The binder covers a mostly helical surface of an Arc-like DNA binding domain-containing protein from Paracoccaceae. A phenylalanine and several aliphatic side chains form a hydrophobic patch there, bordered by charged residues and a proline-containing loop.

Target sequence: MKADALVQFKLMLPAGLKTRVEASADRNRRSLSQEIVWALEERYPAPIEESRKVTLQRLFDHLCAYPDSEQVVEVSGKILHALKDEGRTLTESELNALLVEALGAVQAHEQANKSSRTK

Starting design, a minibinder of 63 residues: MDEEKEARLRELKGLAEGGLAAEFIDNLAEMIYEAYEKGIFSEEEFFETVRRAEESFRKWKAQ

Co-folded model of the target and the binder:
């Protein structure tokens, strides 16, 4: 609902750790603060529910264009299986891969229709 | 999930009579349910997604 606001606090780091984080920040072309935030977000990820819901909505919209396509039905089953997996949190990367697969199914359906439209 | 949501999903599934389109809409209804149950969709987003699916499916049938 709301974007994270920036807050200030004081942090004391062991000198060796600070040096290693600074070296990593330099390699990644970002400030020390950005590097620390990046590492913390990787360790304690925010829920990506907003991105996931937008991606799912896009998947559904694309698939609904050709609801009588074998390719679309097959991909819809794959998406359902991924959503039902109780042992997994569906990541942004997994959703993006499913989006690519859904777009491929739509393209395959359209190509098949071109091949069959000889009359 | 409450009875209102179940009824709406039943109505969505009822838009297709058989064949691949019926199989698709069954999968779609379950996907919407799972997205809500896993917290990806809010209640408002559940109903909005059902409405969008109904609109898209009816548009497809009219073609």
């Amino acid at each position: 609902m709301k974007a994270d606001a920036l807050v200030q606090f004081k942090l004391m780091l062991p000198a060796g750790l600070k040096t290693r984080v600074e070296a990593s920040a330099d390699r990644n072309r970002r400030s020390l603060s950005q590097e620390i935030v990046w590492a913390l977000e990787e360790r304690y990820p925010a829920p990506i529910e907003e991105s996931r819901k937008v991606t799912l909505q896009r998947l559904f919209d694309h698939l609904c264009a050709y609801p009588d396509s074998e390719q679309v039905v097959e991909v819809s089953g794959k998406i359902l299986h991924a959503l039902k997996d109780e042992g997994r949190t569906l990541t942004e990367s997994e959703l993006n891969a499913l989006l690519v697969e859904a777009l491929g199914a739509v393209q395959a359906h359209e190509q098949a229709n071109k091949s069959s439209r000889t009359k | 999930m409450d009875e209102e949501k179940e009824a709406r999903l039943r109505e969505l599934k009822g838009l297709a009579e058989g064949g691949l389109a019926a199989e698709f809409i069954d999968n779609l209804a379950e996907m919407i349910y799972e997205a809500y149950e896993k917290g990806i969709f809010s209640e408002e987003e559940f109903f909005e997604t059902v409405r969008r699916a109904e609109e898209s499916f009816r548009k497809w049938k009219a073609q």

The binder meets this surface with its second and third helices and the loop between them. All structures and binding effects here are predicted by computation, not measured experimentally. Each round mutates the baseline, meaning the best design so far, and mutations always refer to the binder.

## Round 1: Phe24→Leu

Phe24→Leu, in helix 2, is predicted to bind worse. The phenylalanine rests against the target's Leu63, Cys64, Pro67, Val72 and Ser76, and leucine loses Cys64 and Ser76. New contacts elsewhere, including a backbone hydrogen bond from binder Ala21 to target Pro67, apparently cannot make up for the missing ring.

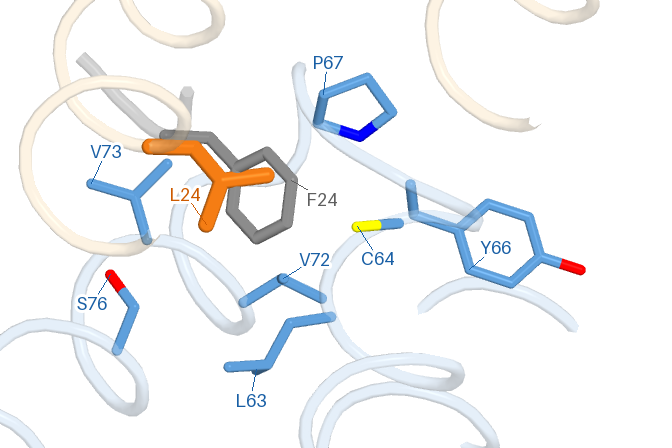
Phe24→Leu, with the old side chain gray, the new one orange, and target residues including Leu63, Cys64 and Pro67 blue. These views use one predicted model apiece and draw its polar contacts as dashes; a bond that most other predictions lack is treated as absent in the text.

## Round 2: Phe24→Trp

Phe24→Trp is computed to be unfavorable. Tryptophan keeps the target's Leu63, Cys64 and Pro67 but loses Val72 and Ser76. A larger ring need not pack more fully, and this site probably selects for shape as well as hydrophobicity.

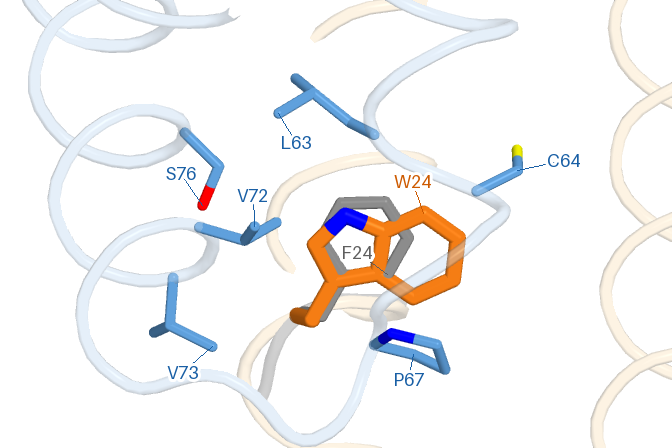
Phe24→Trp beside target Leu63, Cys64, Pro67, Val72 and Ser76.

## Round 3: Met31→Asn/Phe41→His

With Met31→Asn/Phe41→His, predicted affinity decreases sharply, and the binder cannot be placed reliably. In the baseline, Met31 of helix 2 lies among target Phe60, Ser76, Ile79, Leu80 and Leu83, while loop residue Phe41 covers target Lys53, Leu56, Gln57 and Phe60. Polar replacements probably suit this greasy patch poorly, though their effects cannot be separated.

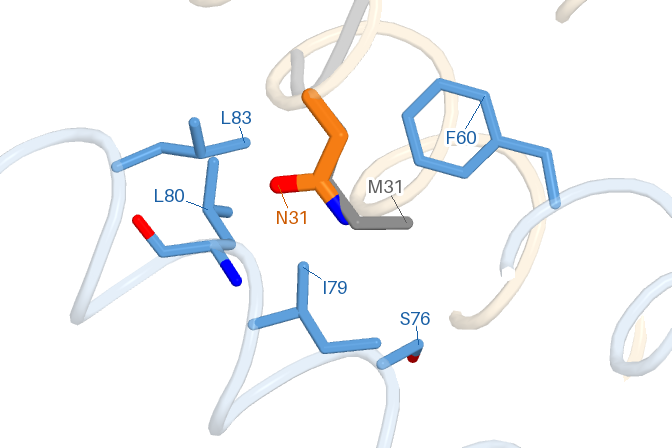
Met31→Asn, superimposed on the baseline pose, near target Phe60, Ile79, Leu80 and Leu83.

## Round 4: Leu20→Phe/Leu28→Lys

The helix 2 pair Leu20→Phe/Leu28→Lys is predicted to be strongly deleterious. Leu20 normally touches target Asp68, Glu70 and Val73, and Leu28 touches target Phe60. Burying a charge beside that ring is a plausible cost, but there is no trustworthy model of the complex, and the added bulk may matter too.

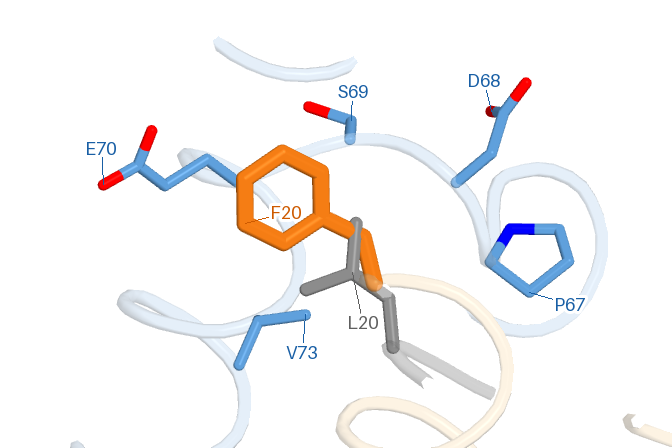
Leu20→Phe beside target Asp68, Glu70 and Val73.

## Round 5: Phe24→Glu

Phe24→Glu is predicted to bind far worse, with no dependable binding geometry. A carboxylate taking the ring's place against target Leu63, Pro67 and Val72 would have to shed water without gaining a countercharge, which likely explains the loss.

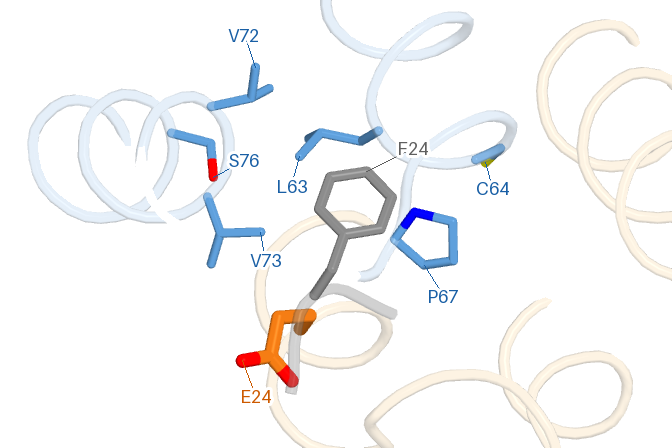
Phe24→Glu with target Leu63, Cys64, Pro67 and Val72.

## Round 6: Glu30→Leu

With Glu30→Leu, in helix 2, predicted affinity increases. Glutamate lies against target Leu80 and forms a salt bridge with target Lys84, whereas leucine keeps only the Leu80 contact. A nonpolar partner for Leu80 seems worth more than this ion pair, for which water would compete. Leu30 joins the baseline.

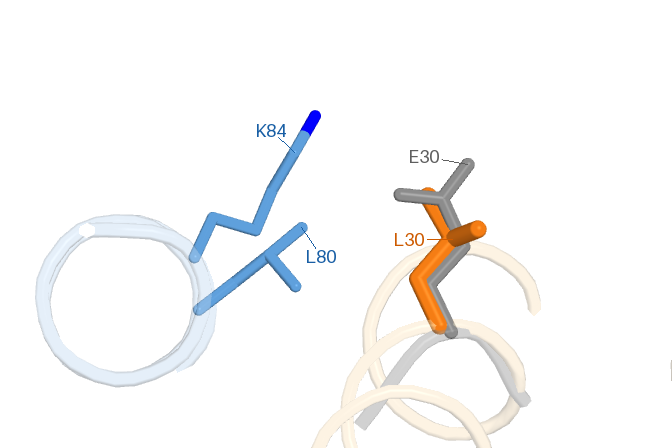
Glu30→Leu beside target Leu80 and Lys84.

## Round 7: Asn27→Thr/Trp60→Asp

Asn27→Thr/Trp60→Asp is computed to be highly unfavorable and leaves the binder's position uncertain. In the baseline, Asn27 of helix 2 hydrogen-bonds to target Ser76, and Trp60 of helix 3 leans on target Pro67 and Asp68. Threonine may miss the hydrogen bond, and aspartate may repel Asp68.

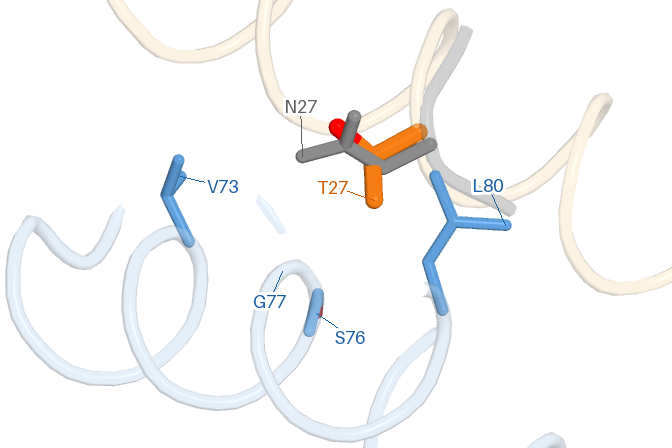
Asn27→Thr near target Val73, Ser76 and Leu80.

## Round 8: Met31→Phe

The modelled interface deteriorates greatly with Met31→Phe. The ring keeps most of methionine's partners, trading target Ser76 for Leu56, but contacts shift elsewhere. Despite some gains, binder Ile32 loses target Phe60, binder Ile40 loses target Arg52, and binder Lys38 loses its hydrogen bond to the target's Asp85 backbone. The rigid ring probably unsettles the surrounding fit.

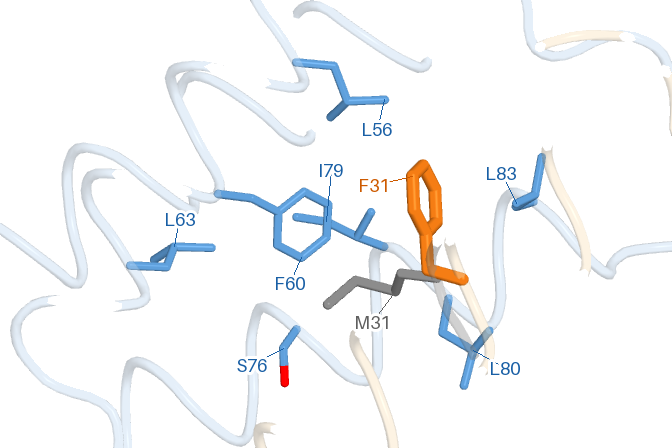
Met31→Phe among target Leu56, Phe60, Ile79, Leu80 and Leu83.

## Round 9: Ala21→Val/Glu45→Arg

Ala21→Val/Glu45→Arg is predicted to bind much worse, and no convincing complex emerges. Ala21 in helix 2 only grazes target Pro67 and Asp68, while Glu45 in helix 3 forms a salt bridge with target Lys53. Reversing that charge likely brings repulsion, although crowding by valine could also contribute.

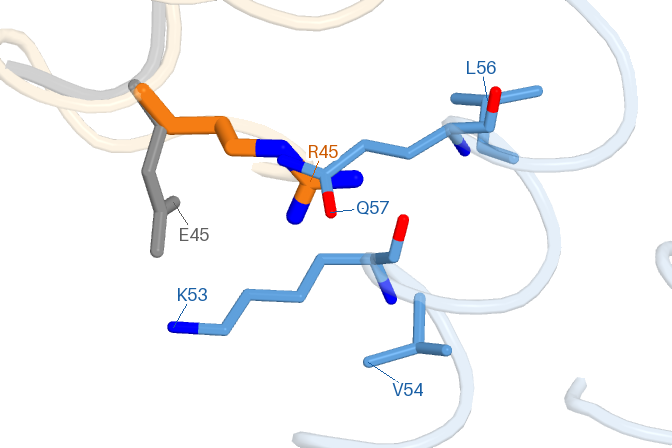
Glu45→Arg, overlaid on the baseline pose, near target Lys53 and Gln57.

## Round 10: Arg52→Asn

Arg52→Asn, in helix 3, is predicted to be deleterious. The binder's arginine forms a salt bridge with target Asp61, whereas asparagine makes no lasting contact. Engaging this aspartate appears to take reach, positive charge or both.

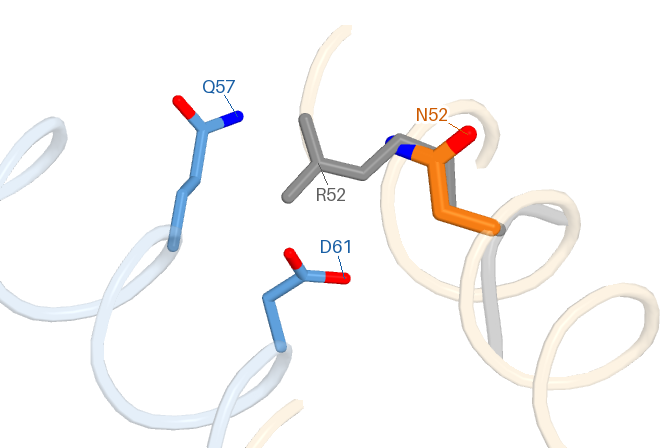
Arg52→Asn opposite target Gln57 and Asp61.

## Round 11: Phe24→Met/Phe41→Gln

Predicted affinity decreases steeply with Phe24→Met/Phe41→Gln. The placement is too uncertain to assign new contacts. One lost ring served the target's Leu63 and Pro67, the other its Leu56 and Phe60, so packing presumably suffers at separate sites at once.

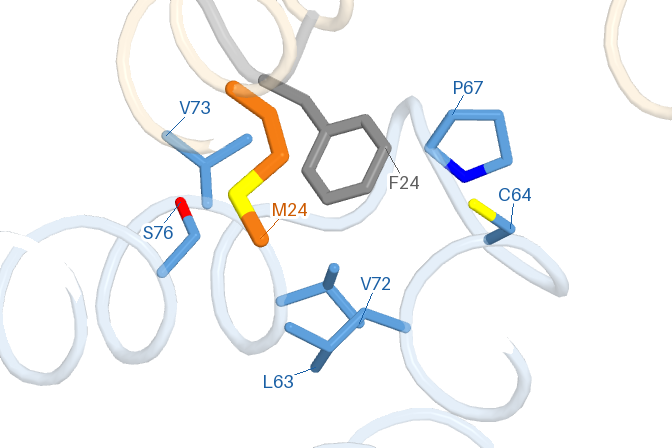
Phe24→Met, laid onto the baseline pose, with target Leu63, Pro67 and Val72.

## Round 12: Met31→Leu/Ile40→Glu

Met31→Leu/Ile40→Glu is computed to be very unfavorable. Leucine retains all of methionine's partners. In the loop, glutamate exchanges isoleucine's packing against target Arg52, Lys53 and Leu56 for a salt bridge with that arginine, and binder Lys38 loses its bond to target Asp85. This points toward the loop mutation, without clearing the leucine.

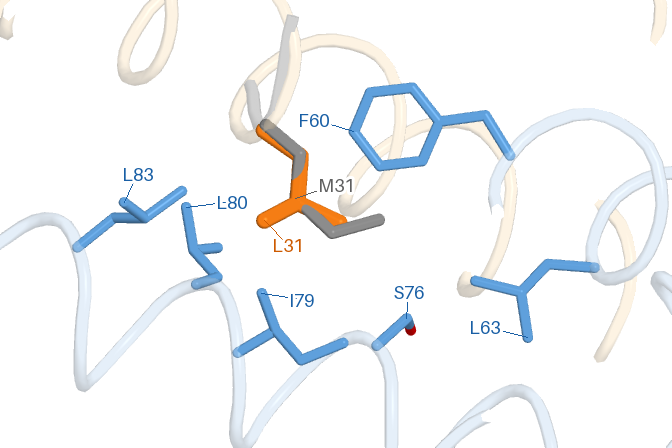
Met31→Leu among target Phe60, Ile79, Leu80 and Leu83.

## Round 13: Leu20→Val/Phe24→Met

With Leu20→Val/Phe24→Met, the modelled interface deteriorates markedly. Valine keeps leucine's partners and adds target Ser69. Methionine gains target Val73 but loses Cys64 and Val72. Poorer filling of the ring's site would agree with the earlier substitutions there, though valine, which is less comfortable in helices, may share the cost.

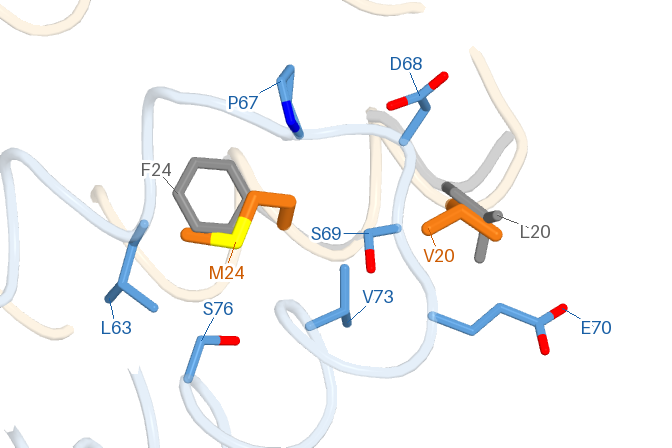
Leu20→Val/Phe24→Met with target Leu63, Pro67, Ser69 and Val73.

## Round 14: Lys38→Pro/Glu45→Gln

Lys38→Pro/Glu45→Gln is predicted to be severely deleterious, with no well-defined bound arrangement. Baseline Lys38, at the end of helix 2, touches target Leu83 and hydrogen-bonds to the target backbone at Asp85 and Arg88. Proline cannot donate those bonds and may distort the helix, while glutamine lacks the charge that pairs with target Lys53.

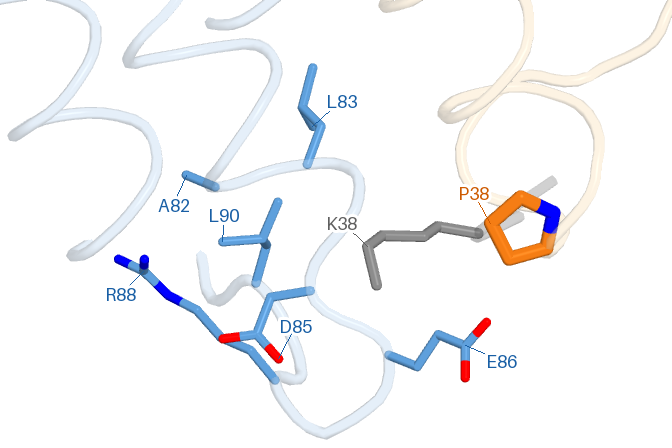
Lys38→Pro, superimposed on the baseline pose, near target Leu83, Asp85 and Arg88.

## Round 15: Ile40→Leu

The loop mutation Ile40→Leu is predicted to bind worse. Leucine keeps target Leu56 but loses target Arg52 and Lys53. Since these side chains are isomers, the position of the branch seems to matter for the fit.

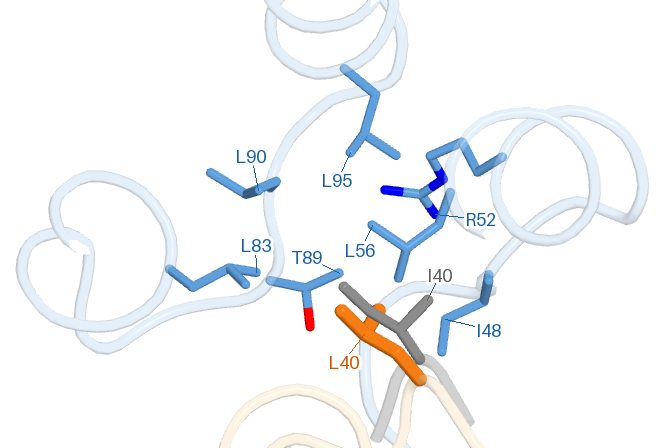
Ile40→Leu near target Arg52, Leu56 and Leu95.

## Round 16: Glu34→Phe/Glu45→Asp

The modelled interface improves with Glu34→Phe/Glu45→Asp. In helix 2, phenylalanine keeps glutamate's contacts with target Leu83 and Lys84 and adds Leu80. Aspartate preserves the salt bridge to target Lys53, and binder Ser56 gains a hydrogen bond to the target's Cys64 backbone. Wider hydrophobic coverage is a reasonable explanation, but neither mutation is tested alone. Both enter the baseline.

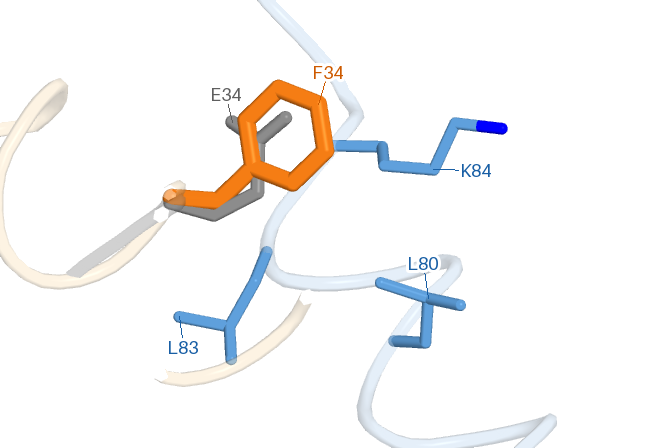
Glu34→Phe beside target Leu80, Leu83 and Lys84.

## Round 17: Asn27→Arg/Trp60→Ile

Predicted affinity decreases greatly with Asn27→Arg/Trp60→Ile. Arginine still touches target Leu80 but loses the hydrogen bond to Ser76. Isoleucine gives up tryptophan's contacts with target Pro67 and Asp68 and merely brushes Cys64. Either loss could be responsible, and a new contact between binder Ile40 and target Leu95 does not appear to compensate.

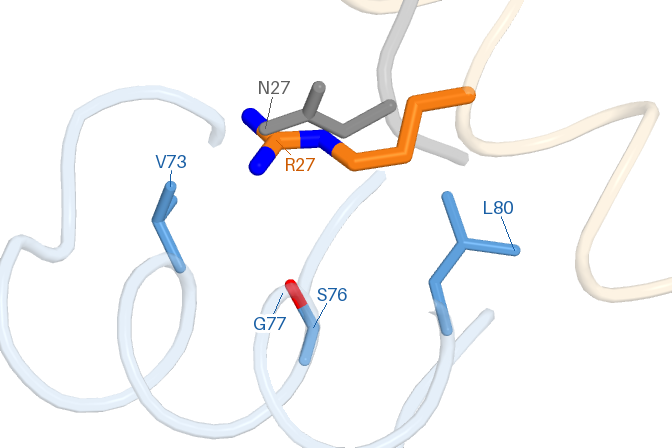
Asn27→Arg near target Val73, Ser76 and Leu80.

## The resulting design and its lessons

The best design is the baseline from round 16. It carries Glu30→Leu/Glu34→Phe/Glu45→Asp, has a confidently modelled interface, and is predicted to bind far better than the starting design.

Final sequence: MDEEKEARLRELKGLAEGGLAAEFIDNLALMIYFAYEKGIFSEEDFFETVRRAEESFRKWKAQ

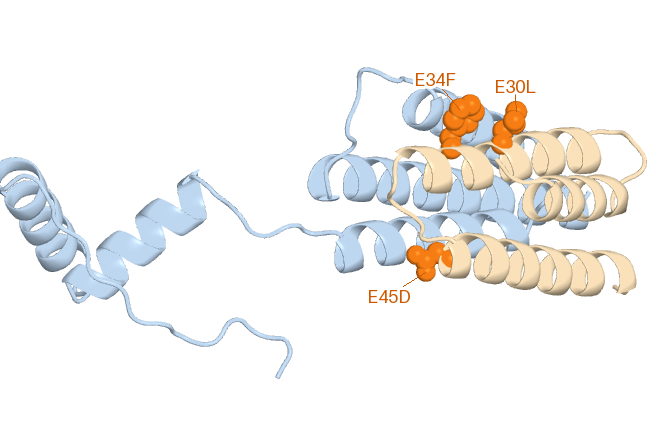
The final complex, with the target pale blue, the binder pale orange, and the side chains that differ from the start as orange spheres.

The predictions favor a closely fitted hydrophobic center. Binder position 24 prefers phenylalanine, against target Leu63, Pro67 and Val72, over leucine, tryptophan or glutamate. Position 31 prefers flexible methionine to phenylalanine, and position 40 prefers isoleucine to leucine. Binder Leu28 and Phe41 cover target Phe60, and every pair of mutations that makes either one polar fares badly. Extending nonpolar coverage over target Leu80 is favored, as Leu30 shows alone and Phe34 suggests alongside Asp45.

Around this center, the models favor binder Arg52 opposite target Asp61. On the weaker evidence of paired mutations, they also favor an acid at position 45 facing target Lys53, Asn27 bonding to target Ser76, Lys38 reaching the target backbone at Asp85, Leu20 beside target Val73, and Trp60 against target Pro67. They argue against putting charge into the hydrophobic center, adding bulk where the fit is already close, and assuming that similar side chains are interchangeable.